# Side-chain replacements in a minibinder against a DUF35 protein

The target was a DUF35 domain-containing protein from Actinomycetes, possibly one domain of a longer chain.

Target sequence: MPRPADALPADFADIHPDAWTEPFWLATREHRLTIPKCTNCDTFRFPPGPFCHVCRRQEVEQVEISGVGTVYTYTVVRHAVVPALAGSVPYVIAVLEFDDAPGVRMIANIVESDVDAVRVGSRVQLAWDDIDDEVTVPRFRPAAG

The starting design was a 69-residue minibinder: GSYYYYFYRYLASNPFELAAALYYLREYGEPIEIDEDNYEEIFEELREYARELGDEDDFYDIIDYLLFN

Here is the predicted structure of the unmutated complex.
Amino acid sequence: MPRPADALPADFADIHPDAWTEPFWLATREHRLTIPKCTNCDTFRFPPGPFCHVCRRQEVEQVEISGVGTVYTYTVVRHAVVPALAGSVPYVIAVLEFDDAPGVRMIANIVESDVDAVRVGSRVQLAWDDIDDEVTVPRFRPAAG
Amino acid sequence: GSYYYYFYRYLASNPFELAAALYYLREYGEPIEIDEDNYEEIFEELREYARELGDEDDFYDIIDYLLFN
């Protein structure tokens, strides 16, 4: 499948999963966005890690979410400090919140958008970036609401 | 180490830009665009904030603090 328009270069997708992040990355290969939820207190945590920040228990359930969400904050980058990204400007890096994973904030590249249209509060939806046979990255595009 | 470095690098471009997004919303109530004209000023303001958190060269400390506080 073609990659989303305006996606950051594939070279930045150098993924080295560990035991806590591997379920997330395996799910993305199937175009499923999953967030770990503590089985003791139902708190979502992200990024995946070994301990619930509320109750300190380790056991999680991987919960598939729709990926519909809202821009919490963002920046439009028109001057890239990393030379490899100079050809990618302008691009948007955002912090997102999700309707069905309260408390989670996820960092993402906003794609397939006029960069000047992104606002705090903008609605977004998944735009899967299939970089190669082994690596898929969740990107996000504008949504109607 | 910074858990965000190992995970967020795969989802985003670099720590400077992410720290700027979080910091400007917190401190000024609105996002910031980074361009050729303001890049150095933003960088120096973030370094000053990072120094208040512990290490002026560690933008991951800004991200950790602001993302969860």

The site combined the target's N-terminal loops and helices, including I15, H16, F24 and W25, a proline-rich loop from F46 to P50, and a set of strands that included Y72 to V77, I93 and I107. All structures and binding outcomes here are predictions, with no experimental measurements behind them.

Each mutant was compared with the parent, meaning the best design up to that point. Replacements always refer to the binder.

## 1. Y10E

Binder Y10, in helix 1, lay against target D14, I15, H16 and W25 and hydrogen-bonded to the H16 backbone. Predicted binding improved, and the mutant became the parent. Glutamate kept that hydrogen bond and the I15 contact while giving up the others. The shrunken footprint does not explain the gain, although it suggests that a large ring was unnecessary here.

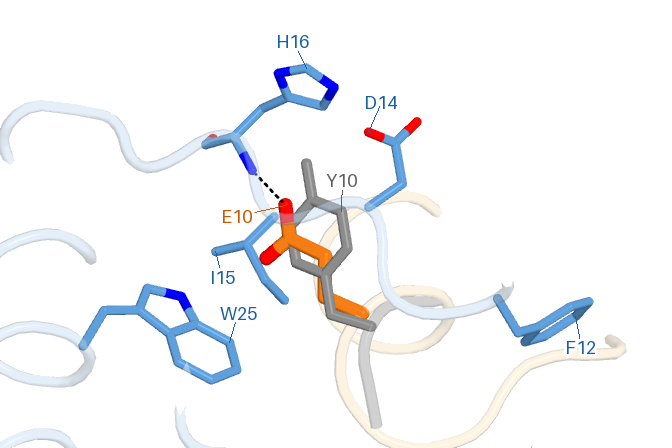
Y10E beside target D14, I15, H16 and W25, with the old side chain in gray, the new one in orange and target residues in blue. Only one of the repeated predictions is pictured each time, with dashes for its possible hydrogen bonds; the text follows the consensus of the predictions, so the two can differ.

## 2. F7K/E10Q

In helix 1, binder F7 nestled among target T21, F24, W25, F46, P47 and P48, while E10 met I15 and H16. Predicted binding was essentially unchanged, so the parent stayed. K7 left the hydrophobic patch, forming a salt bridge with target D18 and a hydrogen bond to the H16 backbone. Q10 touched target A13 to I15, bonding to the D14 backbone. These polar interactions may have offset the lost ring.

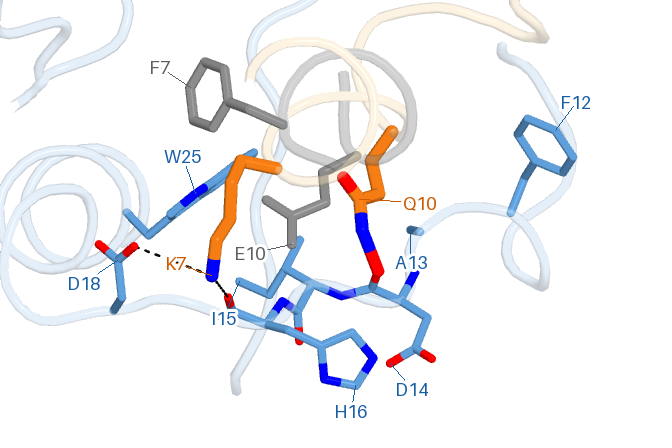
F7K/E10Q with target A13, D14, I15, H16, D18 and W25.

## 3. L22M/I34G

Binder L22, in helix 2, touched target T73 and V95. I34, in the binder's strand, paired through its backbone with target V76, R78 and H79. Predicted binding fell sharply, and the mutant could not be placed reliably on the target. Flexible glycine may have undermined the strand pairing, but a contribution from M22 could not be excluded.

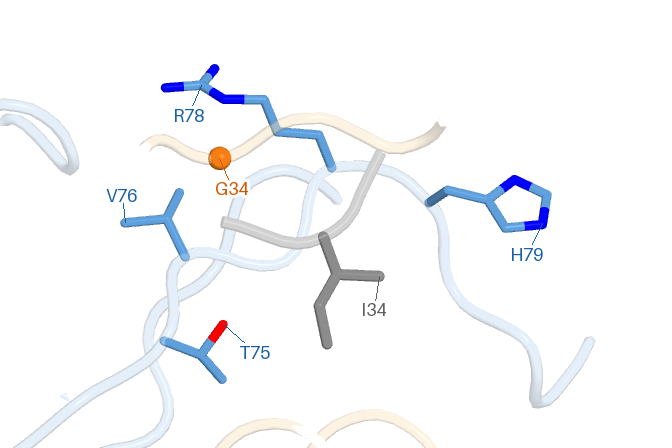
I34G, overlaid on the parent's pose, with target T75, V76, R78 and H79.

## 4. F7M/I34Y

This mutant altered binder F7 in the patch around target W25, and I34 at the strand pairing. The result was a large reduction in predicted binding. M7 kept all the ring's partners except target P48. Y34 leaned against target V77 and H79 but lost its backbone bond to H79. Poorer pairing or a looser fit at position 7 could have been responsible.

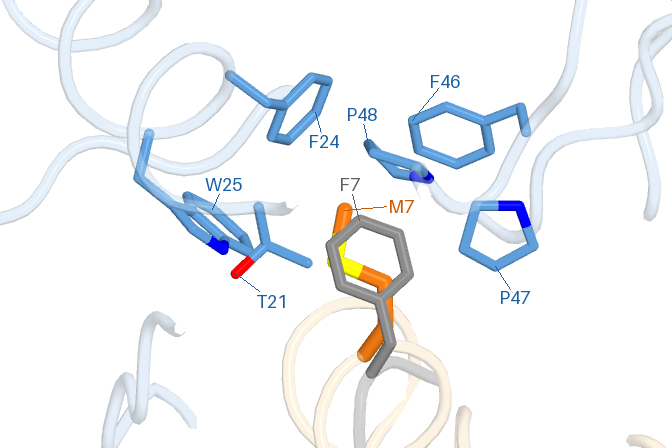
F7M among target T21, F24, W25, F46, P47 and P48.

## 5. Y8L/E10V

Both positions lay in helix 1, where binder Y8 rested on target P47 and I107, and E10 contacted I15 and H16. With predicted binding improved, this mutant became the parent. L8 retained only I107. V10 touched target A13, I15, W25 and V137 and gained a backbone hydrogen bond with R139. A compact nonpolar group plausibly suited these hydrophobic neighbours, though neither replacement was tested alone.

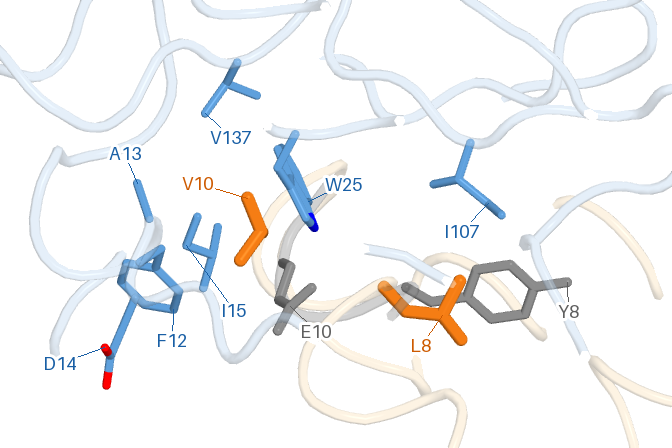
Y8L/E10V with target A13, I15, W25, I107 and V137.

## 6. E17N/I34M

Binder E17, in helix 2, lay against target V77 and Y91 and hydrogen-bonded to Y91, while I34 paired with target V76, R78 and H79. Predicted binding was greatly reduced. N17 touched only target I93, and M34 touched T75 without the backbone pairing. Two neighbouring anchors had gone together, and either loss might have accounted for the drop.

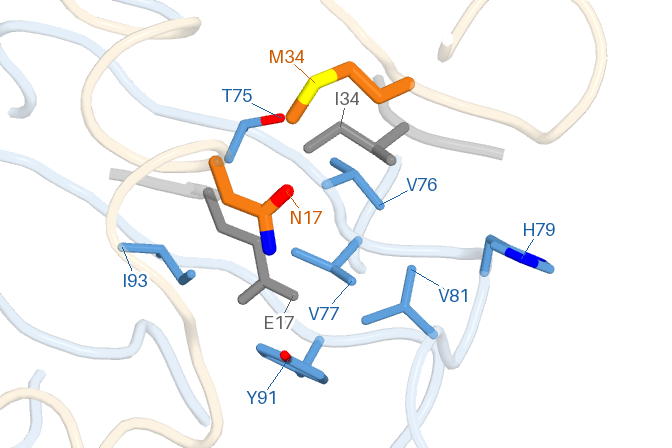
E17N/I34M with target T75, V76, V77, H79, Y91 and I93.

## 7. Y6L/L22I

Binder Y6, in helix 1, rested against target H16, and L22 against T73 and V95. The mutant showed reduced predicted binding. Both new side chains only grazed those partners, and binder Y3 lost its hydrogen bond to the target P48 backbone. Leucine lacks tyrosine's reach and isoleucine branches closer to the backbone than leucine, so both probably fitted less closely.

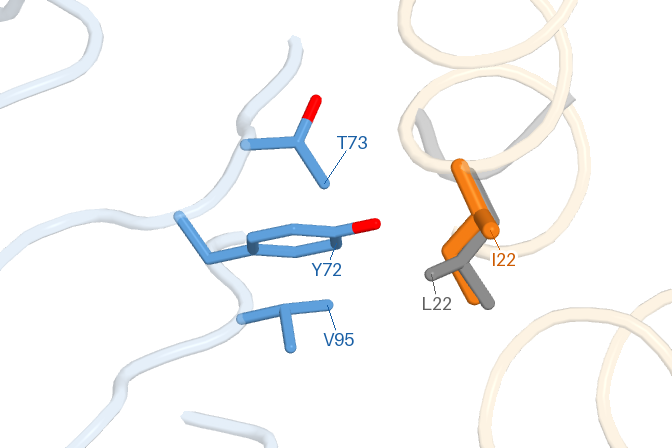
L22I near target Y72, T73 and V95.

## 8. I34Y/L66F

The strand-pairing binder residue I34 was replaced along with L66, which brushed target R105 from helix 4. Predicted binding dropped steeply, and no dependable arrangement of the complex emerged. Tyrosine at position 34 had now accompanied a large loss with two different partners. That pointed toward a need for isoleucine's strand-favoring branched shape, without clearing F66.

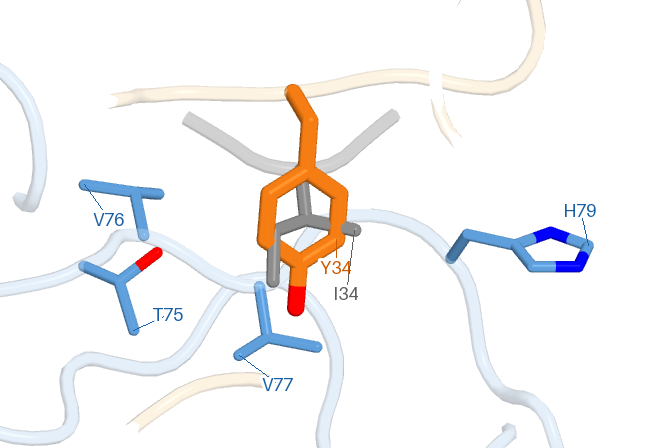
I34Y with target T75, V76, V77 and H79.

## 9. L8Y/L25K

Binder L8 touched target I107, and L25, in helix 2, lay across target Y72 and T73. The pair improved predicted binding and was carried forward. The restored Y8 regained target P47, while K25 kept leucine's partners, probably through the nonpolar stem of its side chain. Binder Y3 exchanged its bond to the target P48 backbone for one to D18 and reached P50. The return of tyrosine hinted that V10 had driven mutant 5's gain, though K25 complicated the comparison.

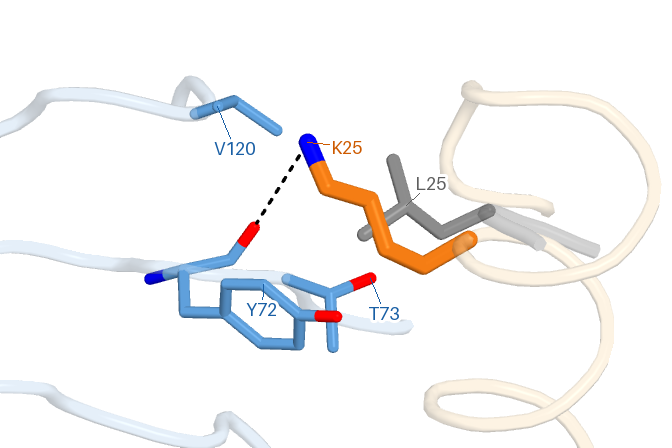
L25K with target Y72, T73 and V120.

## 10. E17D/I32V

Binder E17 engaged target V77 and Y91, and I32, in the strand, made a backbone hydrogen bond with T75. Predicted binding improved, making this the new parent. D17 preserved glutamate's contacts, including the Y91 hydrogen bond, and added a backbone bond with target T75. V32 rested on T75 and paired backbone to backbone with target Y74 and V76. Shorter side chains may have let the strands settle together, but the credit could not be divided.

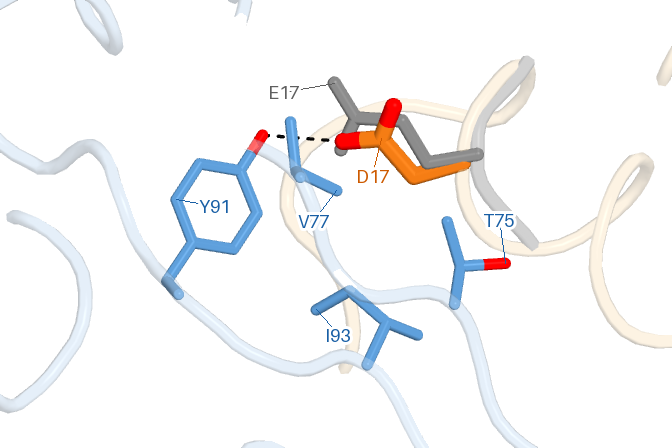
E17D with target T75, V77, Y91 and I93.

## 11. N69W

The binder's last residue, N69, made only glancing contact with target R105. Tryptophan left predicted binding about the same and was not kept. It merely skimmed target H53, suggesting that the chain end offered no pocket in which to bury a large ring.

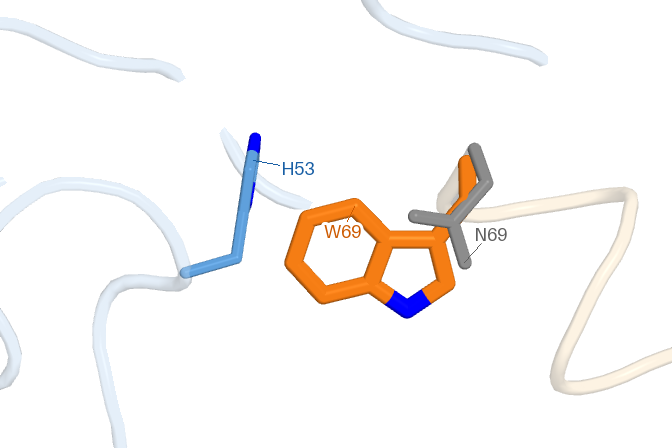
N69W near target H53.

## 12. F7A/L67M

Binder F7 filled the patch around target W25 and F46, and L67, in helix 4, leaned on target R105. A large reduction in predicted binding followed. A7 had no lasting target contact, although binder Y3 shifted onto target T21, F46 and P47. M67 kept R105 and added target V95. The vacated patch was the likelier cause, since alanine offered neither phenylalanine's bulk nor the polar alternatives of K7.

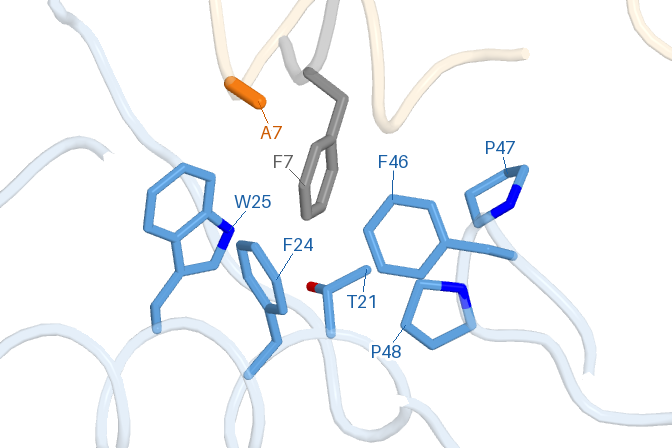
F7A with target T21, F24, W25, F46, P47 and P48.

## 13. Y4F

Binder Y4, in the N-terminal loop, lay against target P47. Removing its hydroxyl made no appreciable difference to predicted binding, and the parent stood. F4 touched target P47, P48 and G49. Aromatic rings stack well on proline, and the hydroxyl appeared dispensable.

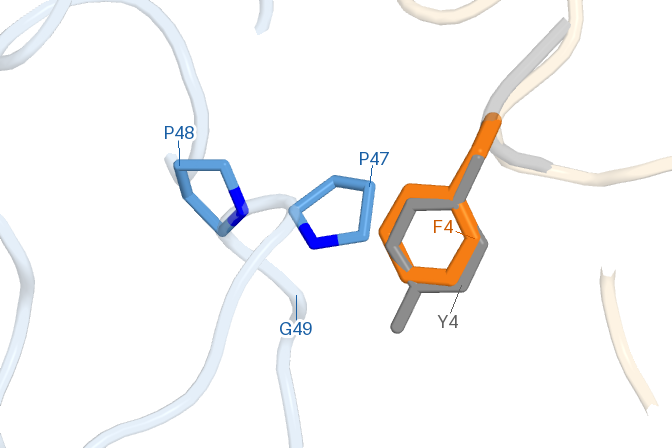
Y4F beside target P47, P48 and G49.

## 14. F7N/L18E

Binder F7, in its hydrophobic patch, was replaced together with L18, which contacted target I93 and I107 from helix 2. Predicted binding was reduced. N7 touched target H16 and T21 and bonded to the H16 backbone, but lacked K7's salt bridge. E18 kept only I107. Both replacements put polar groups near nonpolar surfaces, which probably cost packing and made burial less favorable.

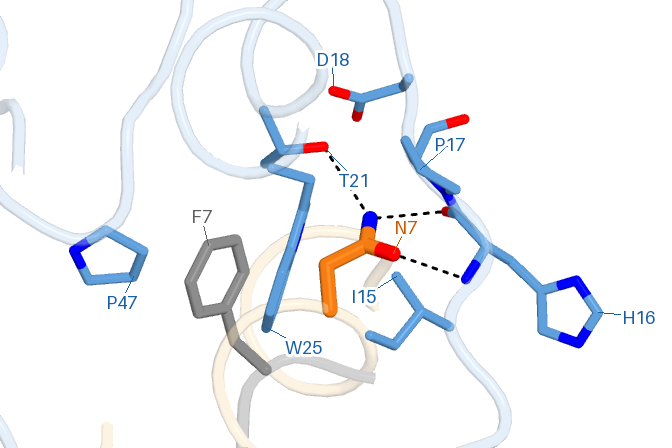
F7N with target H16, D18, T21, W25 and P47.

## 15. E33L

Binder E33, in the strand, touched target V76 and formed a salt bridge with R78. Predicted binding held steady, so the parent was retained. L33 lay against both residues without the charge pairing. The salt bridge seemed to be worth little, or else nonpolar contact made up for it.

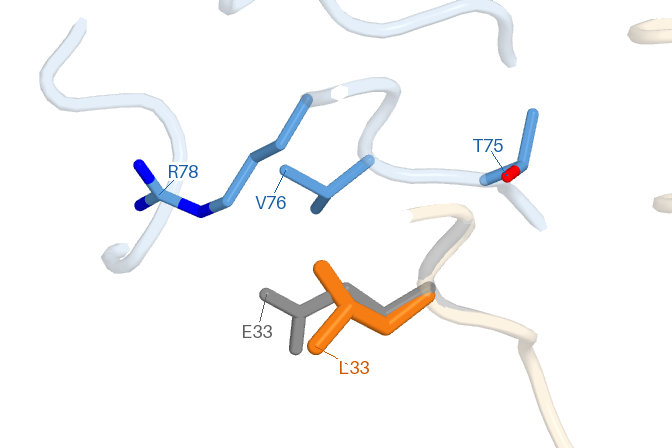
E33L with target T75, V76 and R78.

## 16. A21K/F68I

Binder A21, in helix 2, sat against target Y74 and made a backbone hydrogen bond with T75. F68, in helix 4, contacted target F46, P47 and H53. Predicted binding was much reduced, and the binder adopted a different pose. K21 touched target T73 and bonded to the Y74 backbone, while I68 kept only H53. Crowding at position 21, loss of the ring at 68, or both may have displaced the binder.

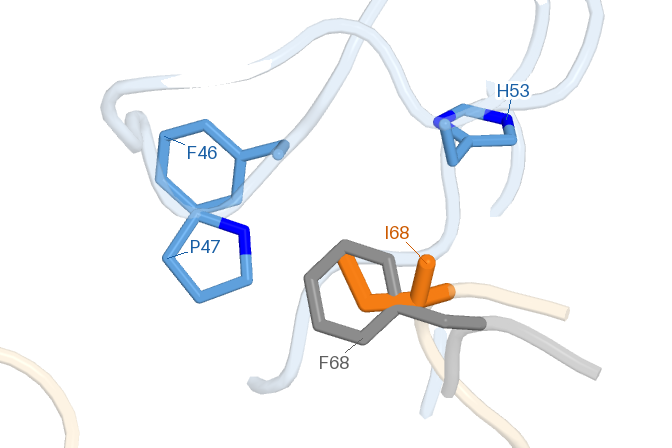
F68I with target F46, P47 and H53.

## 17. Y3K/Y4L

In the binder's N-terminal loop, Y3 hydrogen-bonded to target D18 and touched P50, while Y4 lay on P47. Together the replacements reduced predicted binding. K3 found no stable partner, L4 still touched P47, and binder L66 and L67 lost contact with target R105. Removing both rings may have loosened the hold on the proline-rich loop.

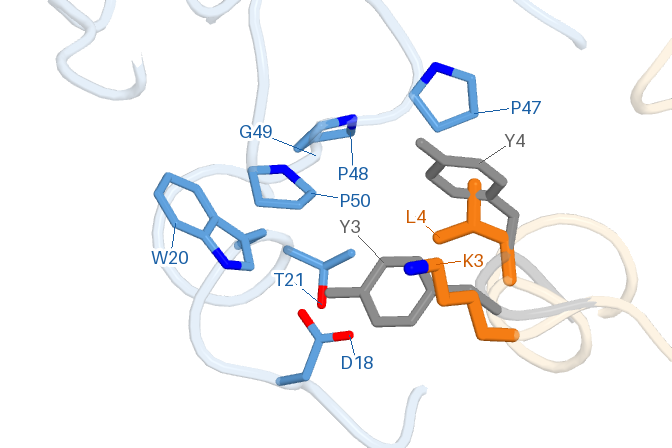
Y3K/Y4L with target D18, P47, P48 and P50.

## 18. Y3E/V32A

Binder Y3 contacted target D18 and P50, and V32 rested on T75 while pairing with Y74 and V76. Predicted binding was largely unchanged, and the parent remained. E3 made no persistent contact, whereas A32 preserved valine's interactions. Y3 thus appeared expendable, so mutant 17's loss more likely arose from L4 or the particular introduction of lysine.

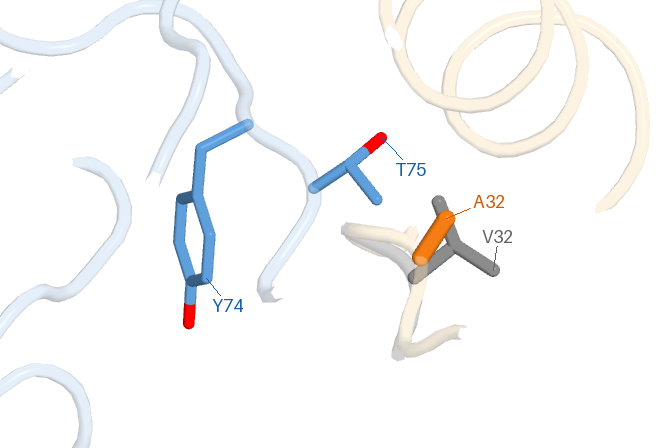
V32A with target Y74 and T75.

## The final design and what the target favors

The best design was mutant 10, whose predicted binding was greatly improved over the start, with a confidently modelled interface. Its net replacements were Y10V/E17D/L25K/I32V.

Final sequence: GSYYYYFYRVLASNPFDLAAALYYKREYGEPVEIDEDNYEEIFEELREYARELGDEDDFYDIIDYLLFN

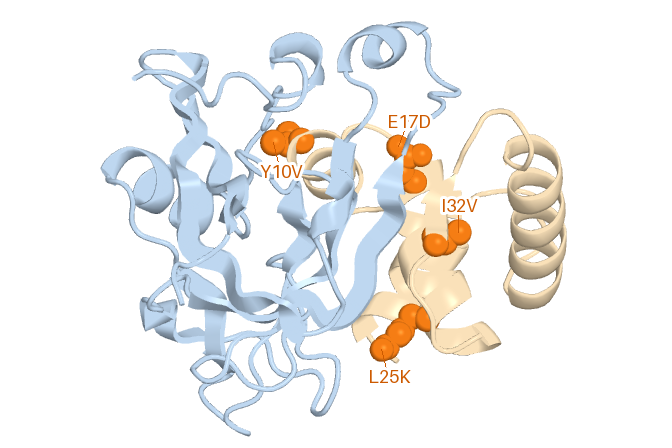
The final complex, with the target in pale blue, the binder in pale orange and side chains that differ from the start as orange spheres.

The predictions favored a binder strand paired with target Y74 to H79, with valine or alanine at position 32 and isoleucine at 34. Every mutant that replaced I34 suffered a large predicted loss, although each carried a second replacement. Beside the strand, they favored a short acidic residue at binder position 17 to hydrogen-bond with target Y91, alanine at 21, and leucines at 18 and 22 against target I93, I107 and V95. Lysine suited binder position 25.

On the other side, the predictions favored phenylalanine at binder position 7 in the patch around target W25, with lysine a possible alternative alongside Q10. The best design placed a compact valine at position 10 and aromatic rings at 4, 8 and 68 against the target's proline-rich loop, with Y6 against target H16. Binder positions 3, 33 and 69 were more permissive.

The changes to avoid, judging from paired replacements, were those that disturbed the strand pairing, emptied the W25 patch without compensation, put charge at binder positions 18 or 21, or removed the rings facing target P47 at positions 4 and 68.